# A helical minibinder against the DOG1 domain of TGA9

The target is the DOG1 domain of the Arabidopsis thaliana transcription factor TGA9: AAIFDMEYGRWLEDDNRHMSEIRTGLQAHLSDNDLRLIVDGYIAHFDEIFRLKAVAAKADVFHLIIGTWMSPAERCFIWMAGFRPSDLIKILVSQMDLLTEQQLMGIYSLQHSSQQAEEALSQGLEQLQQSLIDTLAASPVIDGMQQMAVALGKISNLEGFIRQADNLRQQTVHQLRRILTVRQAARCFLVIGEYYGRLRALSSLWLSR

The starting design is a minibinder of 72 residues: SAEELENFIVRFFSRLFEYIKVRLGRSERAKHKFIRFLERFIRDAENSGRDNARLIRRLRRIYRRARRELFQ

Backbone model:
Amino acid sequence: AAIFDMEYGRWLEDDNRHMSEIRTGLQAHLSDNDLRLIVDGYIAHFDEIFRLKAVAAKADVFHLIIGTWMSPAERCFIWMAGFRPSDLIKILVSQMDLLTEQQLMGIYSLQHSSQQAEEALSQGLEQLQQSLIDTLAASPVIDGMQQMAVALGKISNLEGFIRQADNLRQQTVHQLRRILTVRQAARCFLVIGEYYGRLRALSSLWLSR
Amino acid sequence: SAEELENFIVRFFSRLFEYIKVRLGRSERAKHKFIRFLERFIRDAENSGRDNARLIRRLRRIYRRARRELFQ
């Protein structure tokens, strides 16, 4: 738990650095090749959080799901230990300019398929939670250690759902990069990063009151 | 080792309590089933004939917190 929170803090610091690189690169009107390097670096940075979460889930999946490592404002929008891909897409559509009709159709198609995958994962998690609750019920033939062992098996399946949700998140970021030009992708990541940065800032102001 | 098993059991119940509270706090069924599970586990440890005094003390602490915090 403490190790993940420290690593997440470093990841957030790196996120700020990457956001600054994107912002500066757009303002400086960098070539497509130079901007591509910055955008690809941001995607690798984004992929790193999923690696960190995979390690943390093996150590303590409950910590990821509970979400105390996120700001209170971010926790209001938490889905399976992270952002909901269709919400991310909604933010983009509301703020991006100069998308072609073909790009918009691709993004709406991605949103729709993400919503379907999200619903399937949510239903599976609900079923697992009910199964875990059922395991906690008294049984005249199972002692407490056996009951705990069964519950641990159910908890390990929570890890699988978090991994699948992270795979969906990762695919969403990569598919957005494929749909968008390199310059549009830079703006896209800036919009996303600024959105979550504002949520974190709002939470800080909220707690200081 | 016996200390390692004790720490594992306490951690399991502590983390499960937090999960129930944060994610399943609106489910009366989940809260009641957790409390009964912990009660049975404590009772079984008391009746085992083994020296479980420290484990029982630590689990009772979780139980008291859970009774206070899940049903407020």

The site is mostly helical and largely nonpolar. The target's Met148, Ala151, Leu152 and Ile155 form a hydrophobic patch that meets the early turns of the binder's first helix. Later turns pass the target's Asp60, Phe62, Ile65 and Ile66. The binder's loop and the beginning of its second helix lie along a target helix bearing Gln129, Ile133, Asp134, Leu136 and Ala137.

All structures and binding outcomes here are computed predictions, not measurements. Each step makes one mutation in the template, the best design up to that point, and is compared with it.

## The first helix and the adjoining loop

Predicted affinity after V22E stands above that of the starting design. The binder's Val22, late in the first helix, rests against the target's Ile66, and glutamate keeps that contact while adding a negative charge. No new partner appears at this step, so the contacts alone do not explain the gain. Glu22 enters the template.

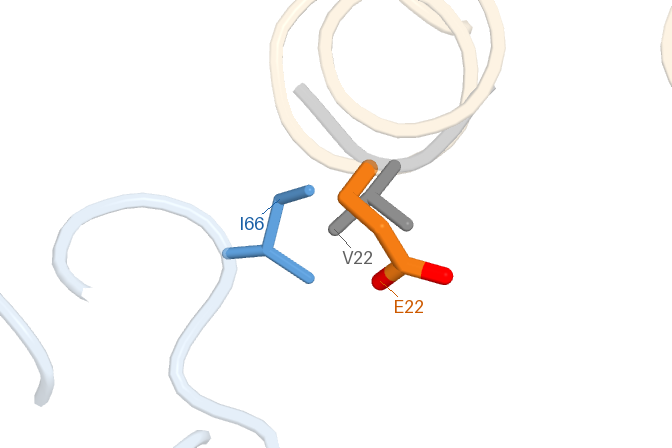
V22E is shown with the old side chain in gray, the new one in orange and the target's Ile66 in blue. Only one of the repeated predictions is pictured each time, with dashes for its possible hydrogen bonds; the discussion ignores those that don't recur across predictions.

Against the template, F12N is predicted to make a poorer binder. Phe12, on the binder's first helix, spreads its ring across the target's Met148, Ala151, Leu152 and Ile155. The small, polar asparagine reaches only Met148 and Leu152, and neighboring binder residues rearrange their contacts around Met148. The likely cost is incomplete cover of a nonpolar surface, and Phe12 stays.

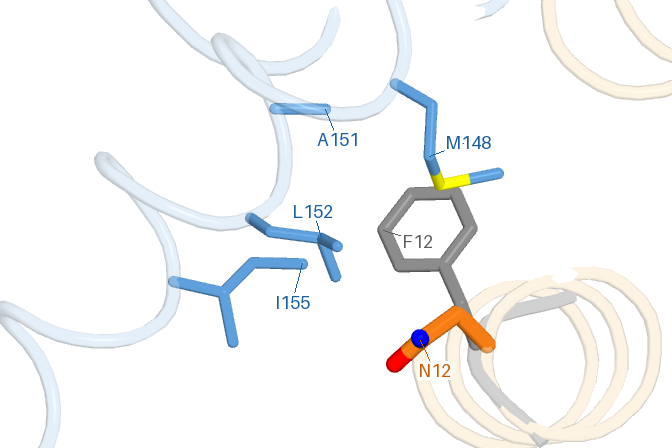
F12N is shown with the target's Met148, Ala151, Leu152 and Ile155.

With R15V, the binder is expected to hold the target far less firmly. Arg15, a turn beyond Phe12, forms a salt bridge with the target's Asp60 and lies against its Phe62. Valine has neither the charge nor the reach for that double role. The variant yields no reliable model of the complex, so this explanation rests on the old contacts alone. The template keeps Arg15.

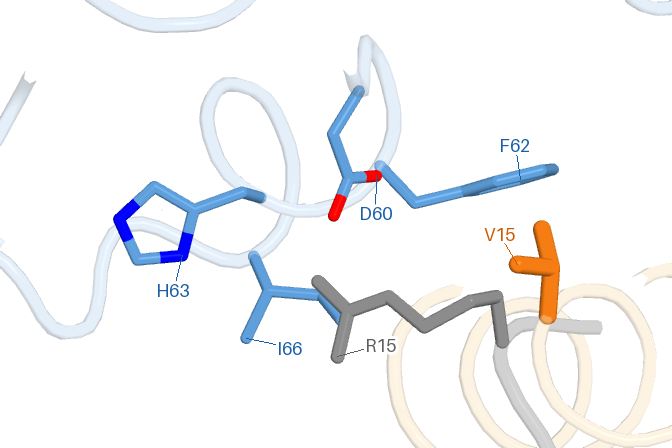
R15V is shown with the target's Asp60, Phe62, His63 and Ile66.

The computed effect of L24F on binding is positive. In the binder's loop, leucine and phenylalanine both touch the target's Gln129 and Ile133, though the broader ring may cover them more fully. Along the first helix, Arg15, Leu16 and Tyr19 gain packing against the target's Asp60, Phe62 and Gln129, respectively, while the binder's Arg29 leaves Ile133. Part of the benefit may therefore lie in how the whole binder sits. Phe24 is carried forward.

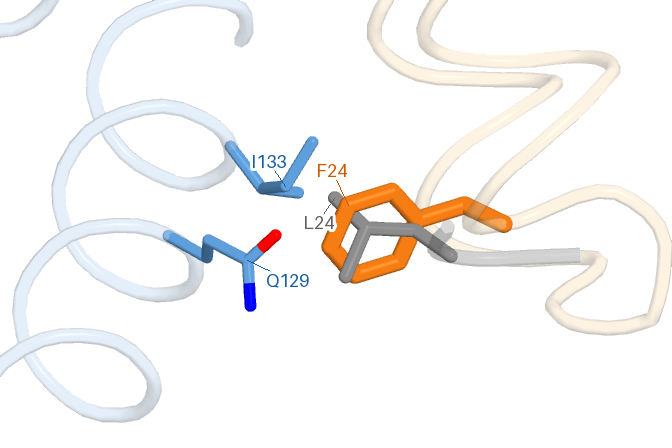
L24F is shown with the target's Gln129 and Ile133.

Y19M is predicted to render the binder much less sticky toward the target. The ring of Tyr19, on the first helix, nestles among the target's Phe62, Ile65, Gln129 and Leu132, and the residue also forms a hydrogen bond to Gln129. Methionine is hydrophobic but lacks both the rigid ring and the hydroxyl. The variant cannot be placed on the target with confidence, and either loss could be responsible. Tyr19 remains.

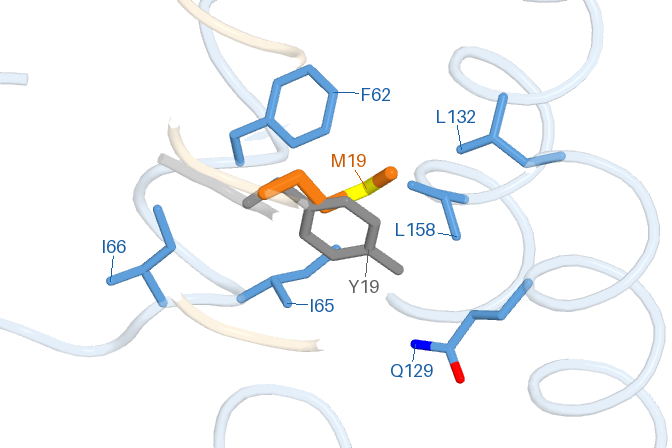
Y19M is shown with the target's Phe62, Ile65, Ile66, Gln129, Leu132 and Leu158.

The F12L variant has far lower modeled affinity than the template. Leucine preserves the nonpolar character with which the binder's Phe12 meets the patch around the target's Met148, yet no dependable bound arrangement emerges. There are thus no new contacts to inspect, but the result suggests that the position needs size and shape as well as hydrophobicity. The mutation is set aside.

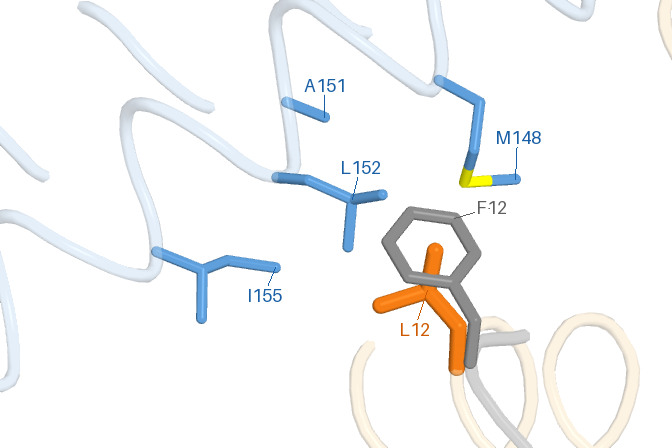
F12L is shown with the target's Met148, Ala151, Leu152 and Ile155.

## The target helices bearing Ile133 and Met148

Predicted affinity after F24Q falls below that of the template. Glutamine in the binder's loop still touches the target's Ile133 but loses the ring's contact with Gln129. Elsewhere, the binder's Leu16 picks up the target's Leu136. A polar amide is probably a poorer partner than a hydrocarbon for the side chain of Ile133, and Phe24 is retained.

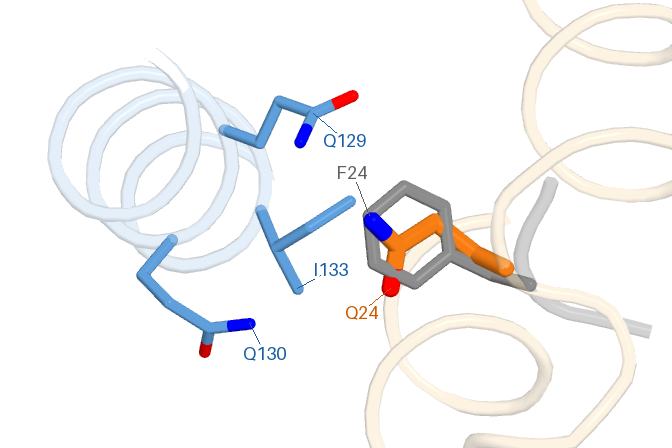
F24Q is shown with the target's Gln129, Gln130 and Ile133.

Against the template, K33A is predicted to give a better binder. Lys33, on the second helix, lies against the target's Ile133 and Ala137 and forms a salt bridge with Asp134. Alanine gives up Ile133 and the bridge, keeps Ala137 and meets Leu136, which the binder's Leu16 now also reaches. A short side chain plausibly lets the helices settle together, outweighing the lost ion pair. Ala33 joins the template.

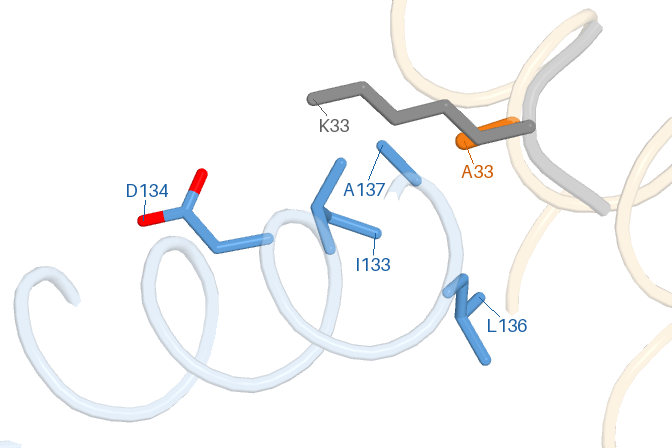
K33A is shown with the target's Ile133, Asp134, Leu136 and Ala137.

With F12D, the modeled binder holds the target much less firmly. Aspartate keeps the target's Met148 and Leu152 but loses Ala151 and Ile155. The binder's Phe8 also comes away from the patch, while its Ile9 and Phe13 change their contacts. Beyond the lost packing, placing a carboxylate against nonpolar side chains probably carries a heavy cost in shedding water. The template is unchanged.

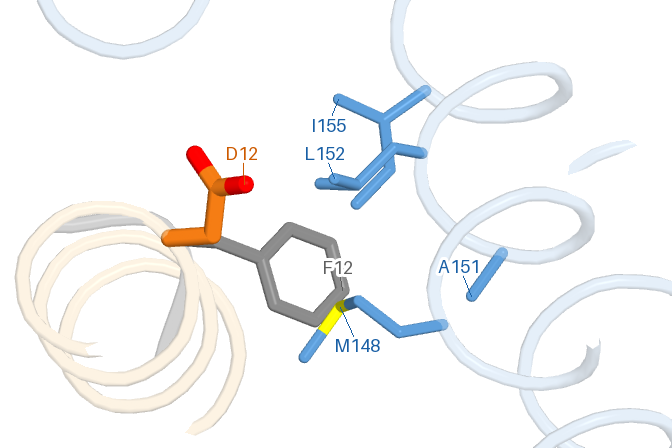
F12D is shown with the target's Met148, Ala151, Leu152 and Ile155.

The predicted effect of A33M on binding is strongly negative. Methionine on the second helix touches the target's Ile133 and Ala137, as lysine did, and loses alanine's contact with Leu136. Both long side chains, one charged and one neutral, fare worse than alanine, which points to bulk as the likely difficulty. Ala33 stays.

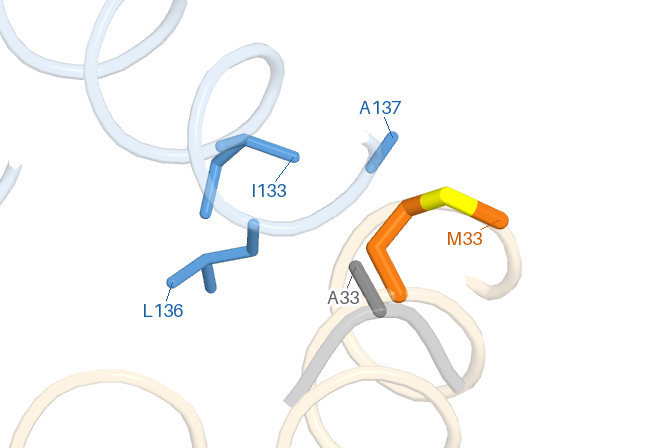
A33M is shown with the target's Ile133, Leu136 and Ala137.

## The face and flanks of the first helix, and the loop

R23V is predicted to render the binder stickier toward the target. Arg23, at the end of the first helix, leans on the target's Ile65 and donates a hydrogen bond to its backbone. Valine only grazes Ile65 and Gln129, and the binder's Tyr19 loses its packing against Gln129. These thinner contacts do not account for the improvement, although sparing a long, flexible side chain from being immobilized may help. Val23 is carried forward.

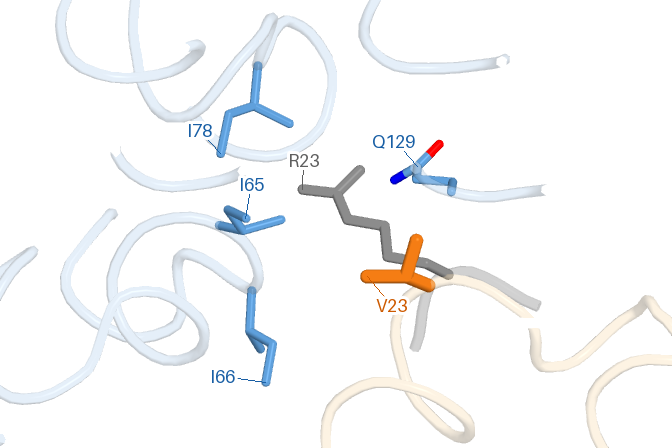
R23V is shown with the target's Ile65, Ile66, Ile78 and Gln129.

The V23L variant is similar to the template in computed affinity. Leucine is larger than valine, yet it too only brushes the target's Ile65 and Gln129. The extra carbon apparently finds nothing useful to cover from the end of this helix, and the template keeps Val23.

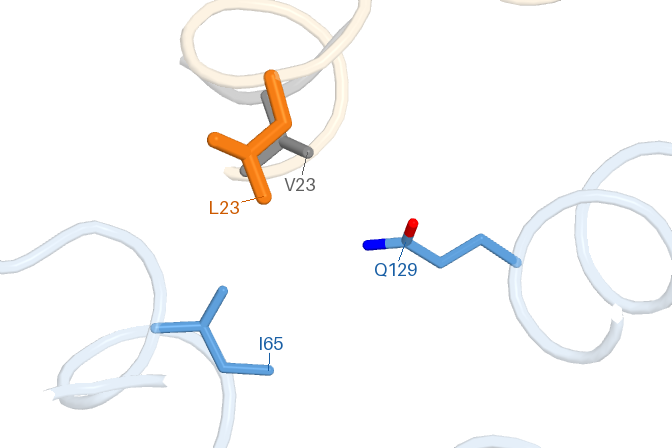
V23L is shown with the target's Ile65 and Gln129.

Predicted affinity after F12Y stands far below that of the template. Tyrosine keeps the aromatic ring at the binder's position 12 and still meets the target's Met148 and Leu152, but Ala151 and Ile155 are lost. The added hydroxyl presumably finds neither room nor a polar partner and shifts the ring from its seat. Phe12 is retained.

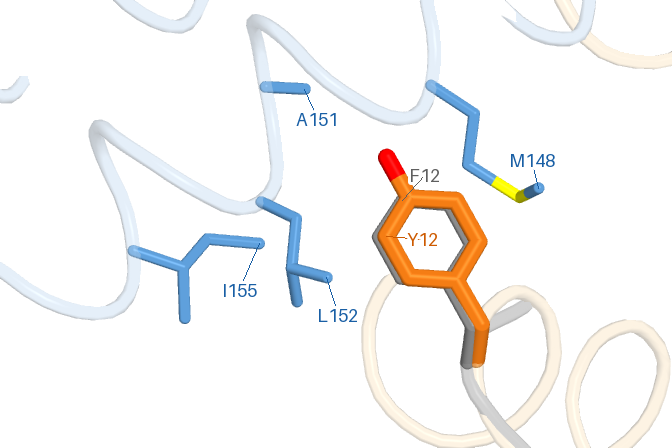
F12Y is shown with the target's Met148, Ala151, Leu152 and Ile155.

Against the template, E18L is predicted to leave binding about the same. Glu18, on the first helix, makes only glancing contact with the target's Ile66, and so does leucine. The binder's Arg15 adds packing against the target's Asp60 and a hydrogen bond to the backbone of Ala59, without evident benefit. Position 18 seems too peripheral for this exchange to matter, and Glu18 stays.

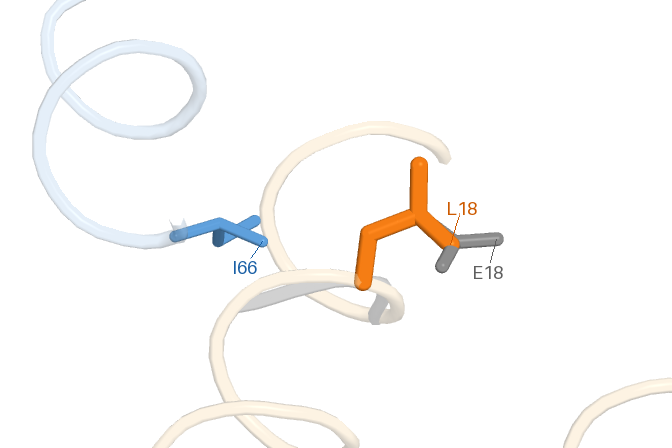
E18L is shown with the target's Ile66.

With R15V, now made in the updated template, the binder is again expected to hold the target far less firmly. This time the complex can be interpreted: valine keeps arginine's contact with the target's Phe62 but loses the salt bridge to Asp60. The binder's Asp44 also loses a hydrogen bond to the backbone of the target's Gly144. The ion pair therefore looks like a major part of what Arg15 supplies, and arginine remains.

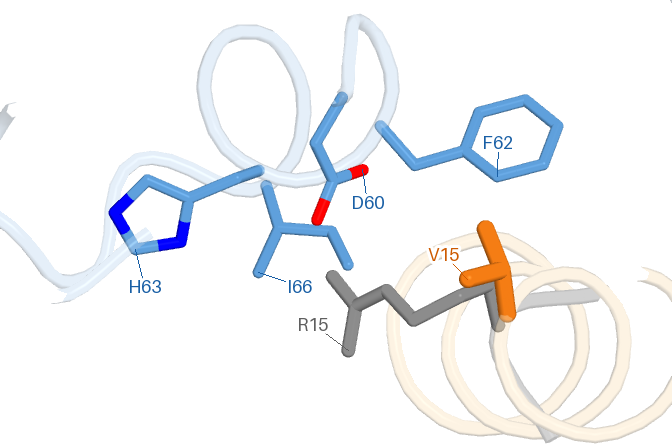
R15V is shown with the target's Asp60, Phe62, His63 and Ile66.

The computed effect of F24L, which restores the original loop residue, is roughly neutral. Either side chain meets the target's Gln129 and Ile133. Elsewhere, the binder's Tyr19 gains the target's Leu158 and its Arg29 gains Gln130 and Ile133, while its Leu16 and Asp44 part from Phe62 and Gly144, respectively. These shifts may cancel, and the ring's earlier advantage seems to depend on the surrounding sequence, which now includes Val23 and Ala33. The template keeps Phe24.

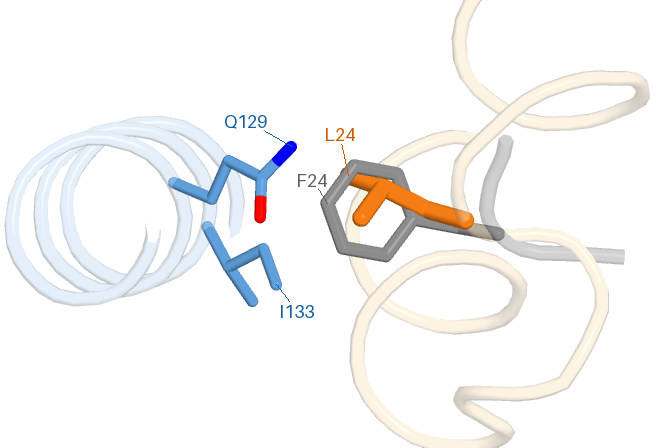
F24L is shown with the target's Gln129 and Ile133.

F8Y is predicted to make the binder neither appreciably more nor less sticky toward the target. Early in the first helix, both rings lie against the target's Met148 and Leu152. The hydroxyl can probably point toward water here, which would explain why tyrosine is tolerated at position 8 but not a turn away at position 12. Phe8 stays.

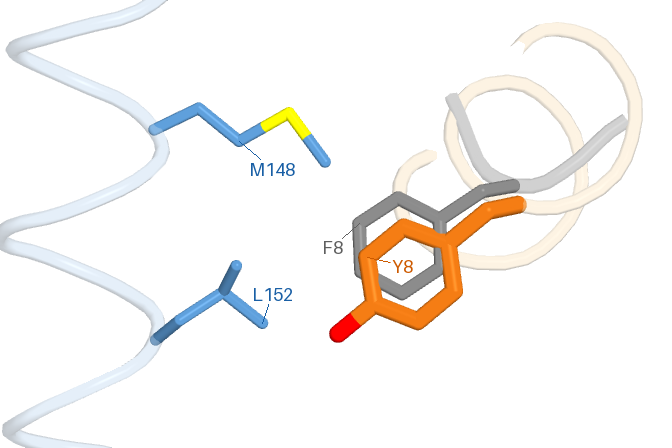
F8Y is shown with the target's Met148 and Leu152.

## The interface as a whole

The best design of the series carries V22E, R23V, L24F and K33A: SAEELENFIVRFFSRLFEYIKEVFGRSERAKHAFIRFLERFIRDAENSGRDNARLIRRLRRIYRRARRELFQ

It is predicted to bind far better than the starting design, and its interface is modeled with confidence. In this complex the binder's Glu22 forms a salt bridge with the target's Arg75, a possible reason for the benefit of V22E, although the pairing is not seen at that step.

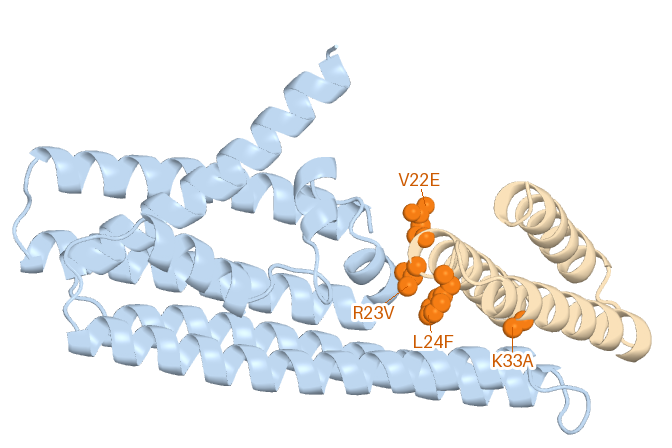
The final complex is shown with the target in pale blue, the binder in pale orange and the side chains that differ from the start as orange spheres.

The predictions favor an interface carried by the binder's positions 12, 15 and 19. Position 12 calls for phenylalanine, the only residue tried there that extends to the target's Ala151 and Ile155. Position 15 favors arginine, long and positively charged opposite the target's Asp60. Position 19 favors tyrosine, which combines ring packing with a hydrogen bond to the target's Gln129. The binder's Phe37 and Phe41 add cover around the target's Met148, but their contribution is untested.

Around this core, the models prefer a small residue at binder position 33, glutamate over valine at 22, valine or leucine over arginine at 23, and a sizable hydrophobe at 24. Position 8 accepts either ring tried, and position 18 accepts glutamate or leucine. The predictions argue against smaller, polar or hydroxylated replacements for Phe12, against giving up the charge of Arg15 or the phenol ring of Tyr19, and against glutamine at 24 or a long side chain at 33.